Student: The target is a CopC domain-containing protein from an unclassified Devosia, with this sequence: MHTIIRNLARAAALAIFCVGAQTLPSLAHAELVSSVPAADAVVEVMPEALVLTFSESIEPAFSKIEIVGPDGLAVGGTSFAIDPANGASVIVTLPAGLPDGSYTVDWAAVAADGHKVSGTYSFDVK

The starting nanobody, numbered sequentially along its chain, is: EVQLVESGGGLVQPGGSLRLSCAASGRIVNLLSVGWYRQAPGKGRELVAGIDVGTGNIGYADSVKGRFTISRDNAKNTLYLQMNSLRPEDTAVYYCAFGTVIRVRGRLGIYMYWGQGTLVTVSS

Structure prediction before any mutation:
Amino acid sequence: MHTIIRNLARAAALAIFCVGAQTLPSLAHAELVSSVPAADAVVEVMPEALVLTFSESIEPAFSKIEIVGPDGLAVGGTSFAIDPANGASVIVTLPAGLPDGSYTVDWAAVAADGHKVSGTYSFDVK
Amino acid sequence: EVQLVESGGGLVQPGGSLRLSCAASGRIVNLLSVGWYRQAPGKGRELVAGIDVGTGNIGYADSVKGRFTISRDNAKNTLYLQMNSLRPEDTAVYYCAFGTVIRVRGRLGIYMYWGQGTLVTVSS
């Protein structure tokens, strides 16, 4: 009796959930979901590239990513491309020879519908 | 004052062509990209074509590849969209957009200038 009642409640909630999802327009929110290295991570080896994953695809031509090194200066010689395996992920290739220390990643992204978001995060290399 | 004014929209039969123009006036600093967006009735706005000003790289939405061509005047005051082989699903208001890099209290951001739009109707 208890198991049957719980299953019926789950089924009813799922049905309501599916109906509501089918009728709502998509809302575009290009938020940063994750990164590699992660925000506030401490890594032992300077990565060759950063990966930033967004909640939806971004338009790289209308987006910008800047990296600030431990000296407070912008890191030059980076390149920025959409991950061919995942259109919501971008790959920032880093130059060789970057020092250990604290890195700040400033990003500004534009979603497919033209709305814009920005943010910042940091990671450390020790 | 920056103003973007689109022109060239209109009513066209399927298979037809239109050329949209976007005249930009005013001083635009830190220009990152220029492009065309469209919004069909009852749908969200979407990027159709864009140019990265720094690299010259051009991108198109999959739905328009091979049919539409984006270009800029060498004087960089006018952006164009040549639309060939038009289909009823291309019916939309088309917007010119210029994206610029800004900083607000030291934080990186994008500022988008938008035109008022030009209506393209493809009627079967």

Tutor: All structures and binding changes here are computed predictions, not measurements.

Student: The first design changes binder Gly35 to Pro in CDR1 and Gly109 to Pro in CDR3. The glycines only graze target Phe62 and Ala108, respectively. What happens?

Tutor: The pair is predicted to be severely damaging, with no reliable binding pose. Proline restricts the backbone and removes an amide hydrogen, which may distort either site, but neither substitution can be blamed individually.

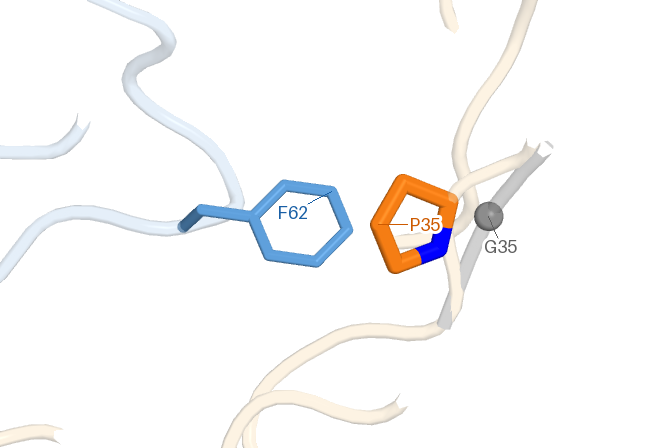
Binder Gly35 to Pro beside target Phe62, with the old side chain gray, the new one orange and target residues blue. The close-ups each come from a single predicted structure, whose polar contacts are dashed; the text goes by what most predictions agree on, which may be fewer bonds.

Student: What about Val34 to Trp in CDR1 with Val101 to Trp in CDR3? Val34 brushes target Phe62, and Val101 packs against target Lys64.

Tutor: Predicted affinity falls. The tryptophans keep those partners, and binder Arg103 and Ile110 gain contacts with target Asp106 and Lys116, respectively. However, binder Leu32 leaves target Phe62, binder Leu108 leaves target Glu66, and binder Arg45 loses its hydrogen bond to target Asp113. The combined bulk probably shifts the fit.

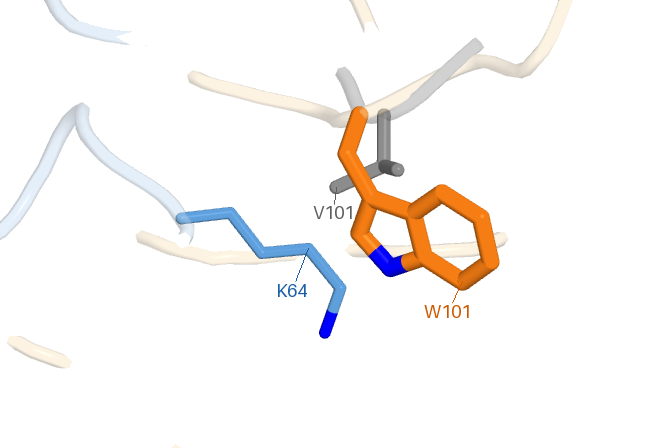
Binder Val101 to Trp beside target Lys64.

Student: Binder Ile110, in CDR3, rests on target Ala108 and Val110. How does Ile110 to Val fare?

Tutor: It is predicted to bind more weakly. Valine still meets target Val110 but loses Ala108, suggesting that isoleucine's extra carbon is needed to span this nonpolar patch of strand.

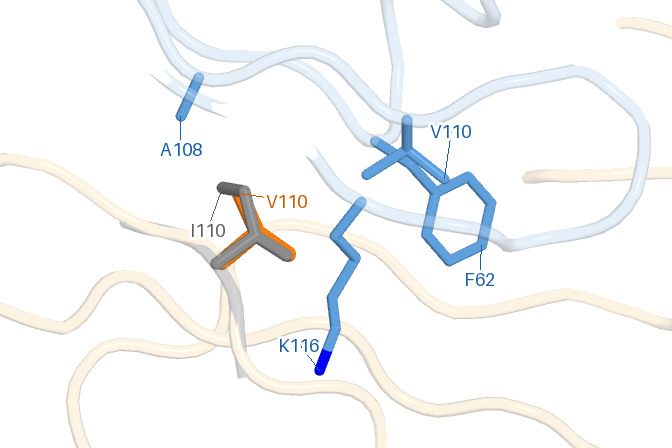
Binder Ile110 to Val among target Phe62, Ala108, Val110 and Lys116.

Student: And Ile110 to Thr, against those same target residues?

Tutor: That is predicted to be very harmful, and no dependable pose emerges. Threonine is about as short as valine and adds a hydroxyl, which probably sheds water without finding a partner on this patch.

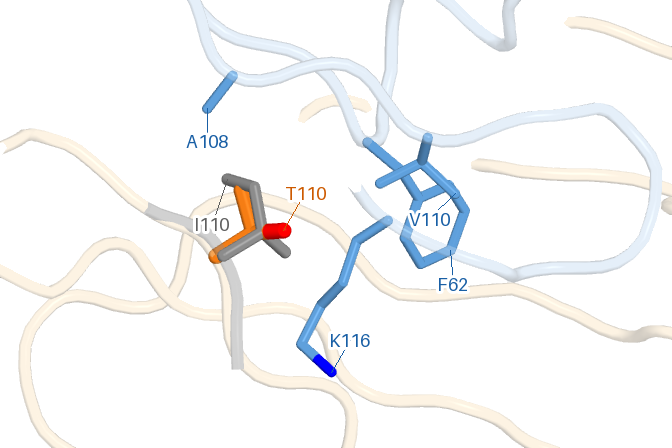
Binder Ile110 to Thr among target Phe62, Ala108, Val110 and Lys116.

Student: In CDR3, Arg103 forms a salt bridge with target Glu66. What does Arg103 to Ile do?

Tutor: Predicted affinity falls sharply, leaving the binder's placement uncertain. Isoleucine has neither the charge nor the reach to pair with glutamate, so that bridge may anchor the loop.

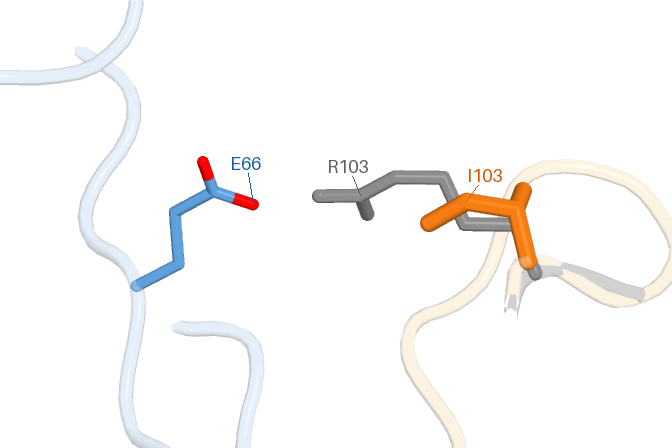
Binder Arg103 to Ile near target Glu66.

Student: Next come Gly35 to Glu and Leu108 to Ala together. Gly35 skims target Phe62, while Leu108, in CDR3, lies against target Lys64, Glu66, Asp106, Trp107 and Ala108.

Tutor: They are predicted to be strongly deleterious, with no convincing complex. Alanine would leave much of leucine's space empty, and glutamate may crowd a charge against the aromatic ring. Either could be responsible.

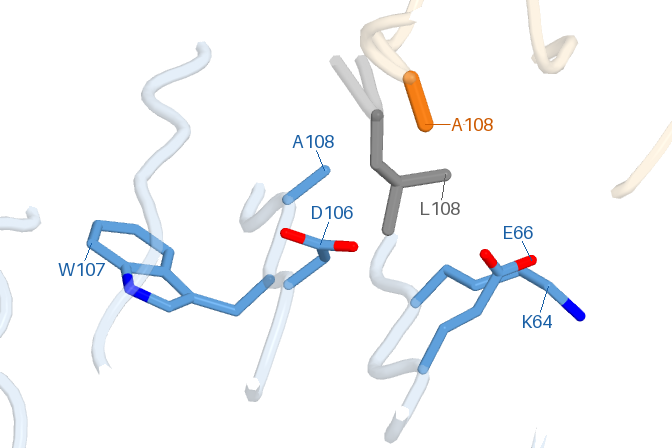
Binder Leu108 to Ala over target Lys64, Glu66, Asp106, Trp107 and Ala108.

Student: What about Leu108 to Trp alone, on that same stretch of target strands?

Tutor: It is predicted to bind far more weakly, without a settled pose. Leucine seems to fit closely among these side chains, where a broad, rigid indole may not.

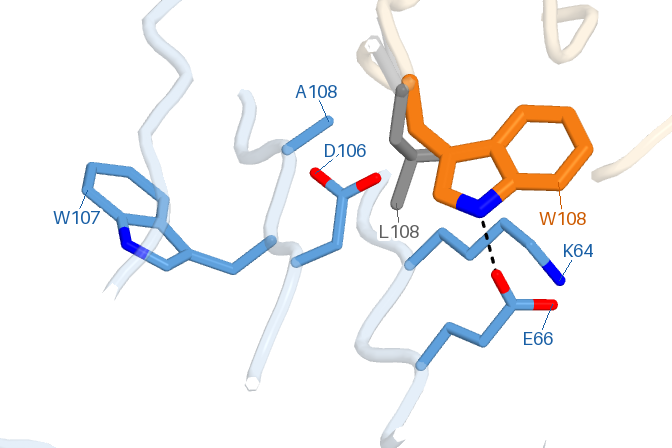
Binder Leu108 to Trp over target Lys64, Glu66, Asp106, Trp107 and Ala108.

Student: In CDR1, Leu32 touches target Phe62 and Ser63. Ser33 touches target Ala61 and Phe62 and hydrogen-bonds to the Ala61 backbone. What follows from Leu32 to Tyr with Ser33 to Leu?

Tutor: The combination is predicted to be highly damaging, and no trustworthy pose remains. Both side chains grow and serine's hydroxyl disappears. Crowding against this target loop is plausible, though their effects cannot be separated.

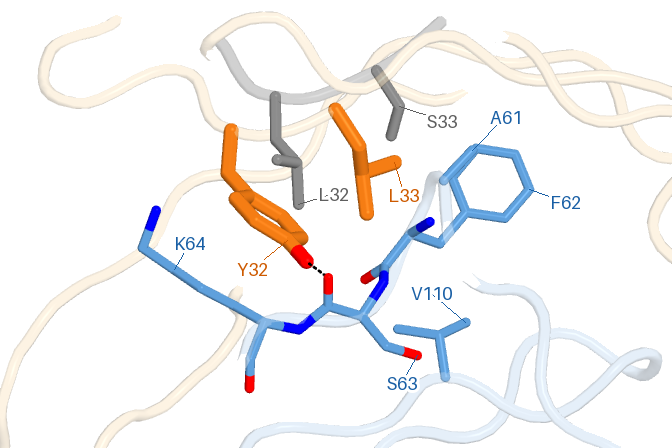
Binder Leu32 to Tyr and Ser33 to Leu near target Ala61, Phe62, Ser63 and Lys64.

Student: How about Gly109 to Asp, where the glycine makes only glancing contact with target Ala108?

Tutor: This is predicted to be beneficial, and the design becomes the parent. Asp109 forms a salt bridge with target Lys116, and neighboring binder Ile110 gains a backbone hydrogen bond to that residue. The charge pair probably helps hold CDR3 against the target strand.

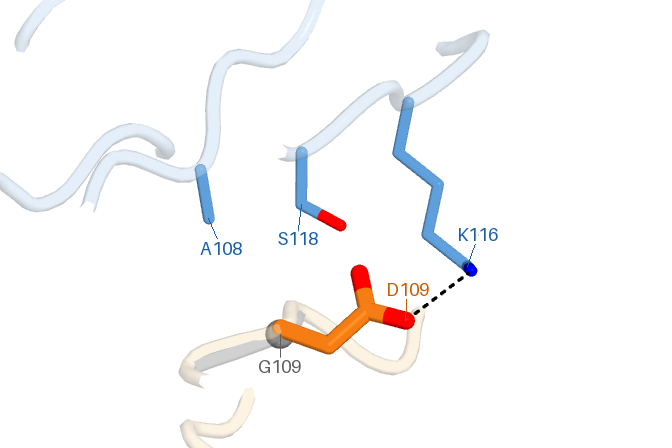
Binder Gly109 to Asp near target Ala108, Lys116 and Ser118.

Student: On this parent, Phe98 in CDR3 just brushes target Phe62. What of Phe98 to Tyr?

Tutor: It is predicted to be neutral, and the parent stays. Tyrosine makes no lasting target contact, so this position probably contributes little directly.

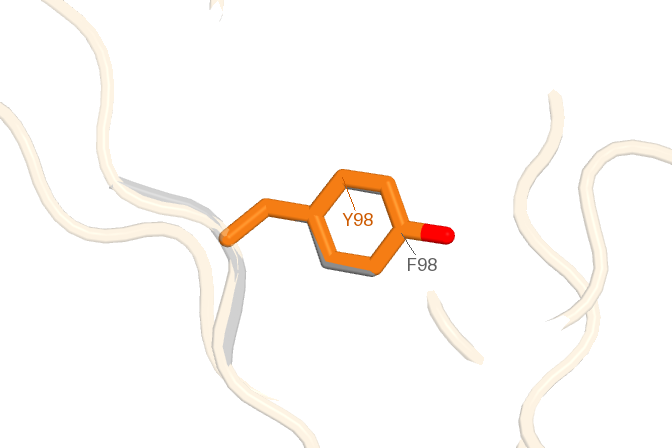
Binder Phe98 to Tyr, with no target residue close enough to draw.

Student: And Val101 to Phe, where valine sits against target Lys64?

Tutor: Predicted affinity drops. Phenylalanine keeps that contact and binder Ile110 gains packing on target Lys116, but binder Leu32 loses target Phe62 and Ser63. Leu32 also lost Phe62 in the design containing Trp101, so a large ring here may displace CDR1.

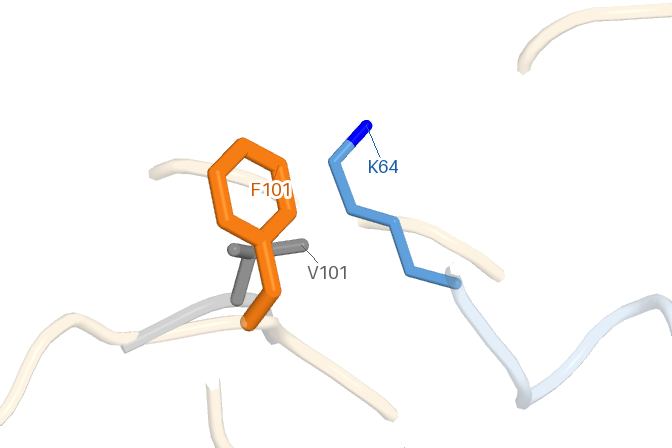
Binder Val101 to Phe beside target Lys64.

Student: Another design combines Asn57 to Ser in CDR2 with Gly99 to Pro in CDR3. Asn57 has no stable target contact, and Gly99 grazes target Phe62.

Tutor: Together they are predicted to be advantageous, and both enter the parent. Ser57 stays off the target, while Pro99 packs against Phe62. Binder Ile110 gains packing on target Lys116 and binder Met112 on target Val110, although binder Leu32 and Ser33 lose packing on target Ser63 and Ala61, respectively. Proline may supply a nonpolar face and stiffen the loop, but its contribution is not isolated.

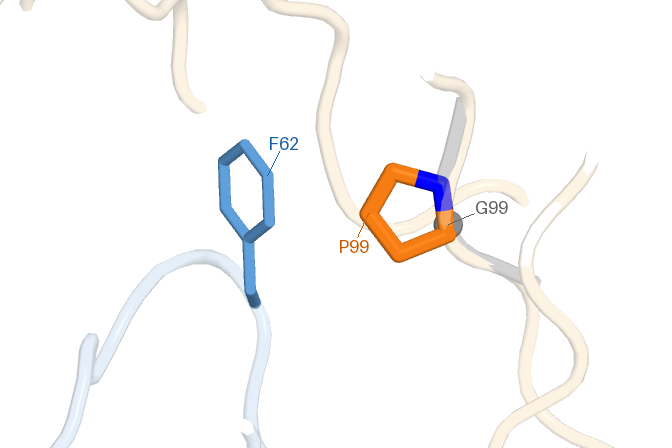
Binder Gly99 to Pro beside target Phe62.

Student: Binder Ile110 now contacts target Ala108, Val110 and Lys116, with a backbone hydrogen bond to the lysine. What does Ile110 to Asn do?

Tutor: It is predicted to be very harmful, yielding no credible pose. An amide probably suits this patch poorly. Together with valine and threonine, it suggests that both length and nonpolar character matter.

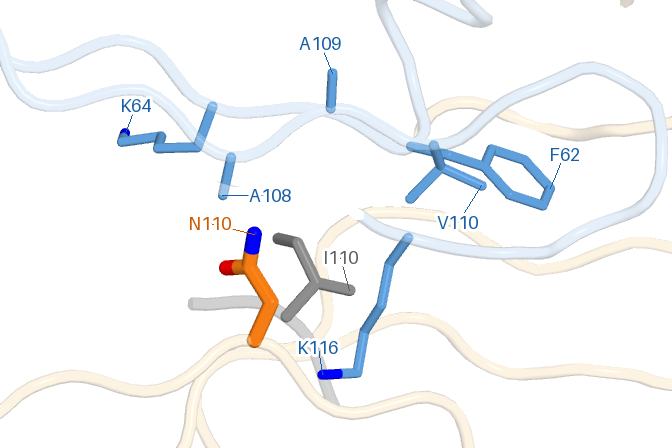
Binder Ile110 to Asn near target Phe62, Ala108, Val110 and Lys116.

Student: What about Leu32 to Val, given that leucine leans on target Phe62?

Tutor: That design is predicted to bind much more weakly. Val32 meets target Lys64 instead, and binder Leu108 picks up target Ile65. The shorter side chain apparently cannot hold the aromatic ring, and the new contacts do not seem to compensate.

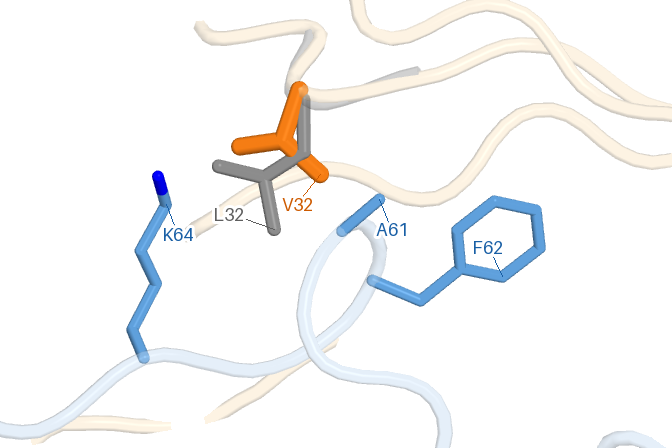
Binder Leu32 to Val near target Ala61, Phe62 and Lys64.

Student: Binder Leu108 still covers target Lys64, Glu66 and Asp106 through Ala108. How does Leu108 to Gly turn out?

Tutor: Predicted affinity falls steeply, and the pose becomes unreliable. Glycine removes the side chain and probably loosens the loop. Taken with tryptophan, this points to a site suited to a medium-sized hydrophobic residue.

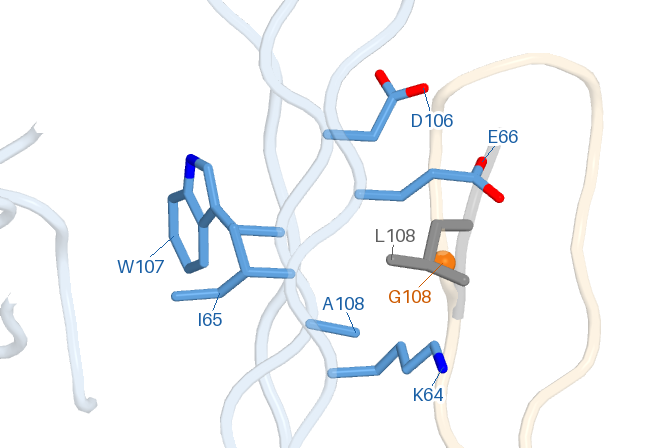
Binder Leu108 to Gly over target Lys64, Ile65, Glu66, Asp106, Trp107 and Ala108.

Student: Ile102, in CDR3, has no consistent contact with the target. What about Ile102 to Glu?

Tutor: It is predicted to be deleterious. Glutamate also stays off the target, while binder Arg103 gains a salt bridge with target Asp106 and binder Leu108 loses target Ala108. The loop may shift, but the contacts do not clearly explain the result.

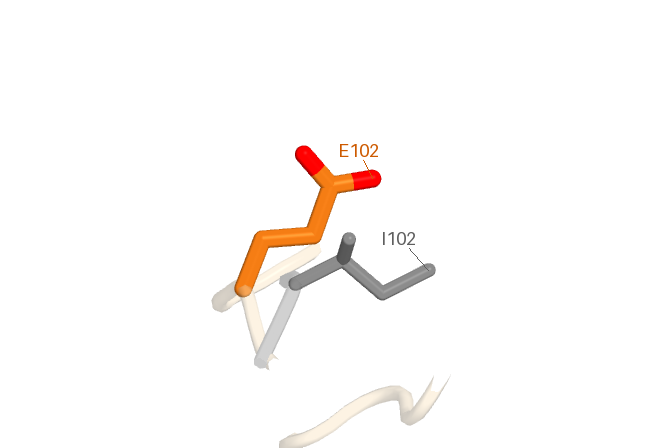
Binder Ile102 to Glu, with no target residue close enough to draw.

Student: Binder Ser33 hydrogen-bonds to the backbone of target Ala61 and packs against target Phe62. What happens with Ser33 to Gly?

Tutor: It is predicted to bind more tightly and becomes the parent. Glycine gives up the hydrogen bond and only skims both residues. Binder Arg107 gains target Thr120, while binder Met112 leaves target Phe62. Extra room or backbone freedom may let the binder settle better, though the contacts alone do not establish why.

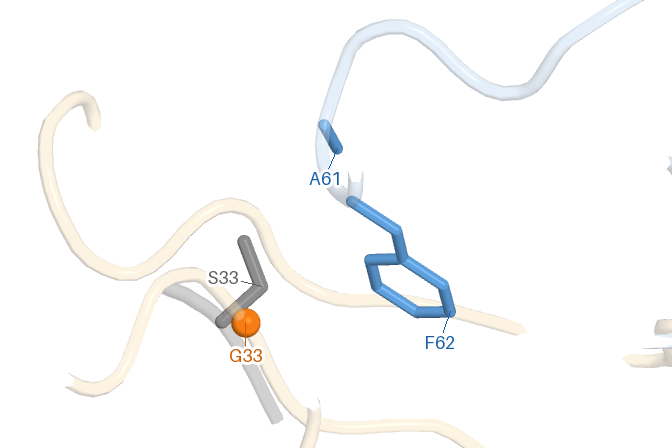
Binder Ser33 to Gly beside target Ala61 and Phe62.

Student: And Gly33 to Met, from that light contact with target Ala61 and Phe62?

Tutor: It is predicted to be strongly damaging. Methionine does pack against Phe62, but probably takes up room needed for a close approach. That fits glycine's advantage over serine and the poor prediction for the design containing Leu33.

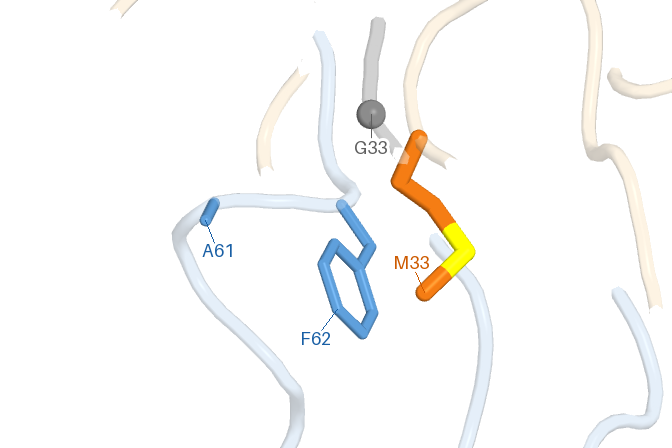
Binder Gly33 to Met beside target Ala61 and Phe62.

Student: Which design is best overall?

Tutor: The one carrying Ser33 to Gly, Asn57 to Ser, Gly99 to Pro and Gly109 to Asp. It is predicted to bind far more tightly than the starting nanobody, with a confidently modelled interface. Its sequence is: EVQLVESGGGLVQPGGSLRLSCAASGRIVNLLGVGWYRQAPGKGRELVAGIDVGTGSIGYADSVKGRFTISRDNAKNTLYLQMNSLRPEDTAVYYCAFPTVIRVRGRLDIYMYWGQGTLVTVSS

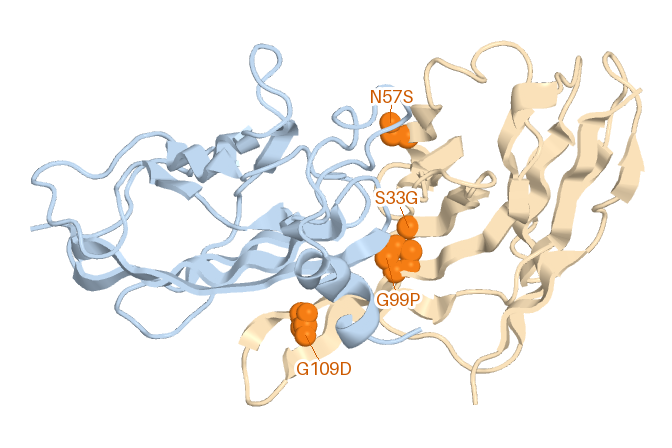
The final complex, with the target pale blue, the binder pale orange and side chains that differ from the start as orange spheres.

Student: What does this target want from a binder?

Tutor: The predictions favor closely fitted nonpolar side chains flanked by charge pairs. On the target's strands, that means binder Leu108 against Lys64, Glu66 and Asp106 through Ala108, and binder Ile110 across Ala108, Val110 and Lys116. Positive binder Arg103 pairs with target Glu66, and negative binder Asp109 with target Lys116.

Around target Phe62, they favor binder Leu32, a minimal residue at 33 and Pro99, which is assessed only alongside Ser57. Framework residues Tyr37, Arg45, Leu47 and Trp114 contact the target's Ala112 to Gly114 stretch, but no design tests their importance.

On the binder, the predictions argue against bulk at 33, aromatic rings at 101, shortening Leu32, resizing Leu108, shorter or polar residues at 110, glutamate at 102 and removing the charge at 103. An added contact is favored only when the surrounding fit survives.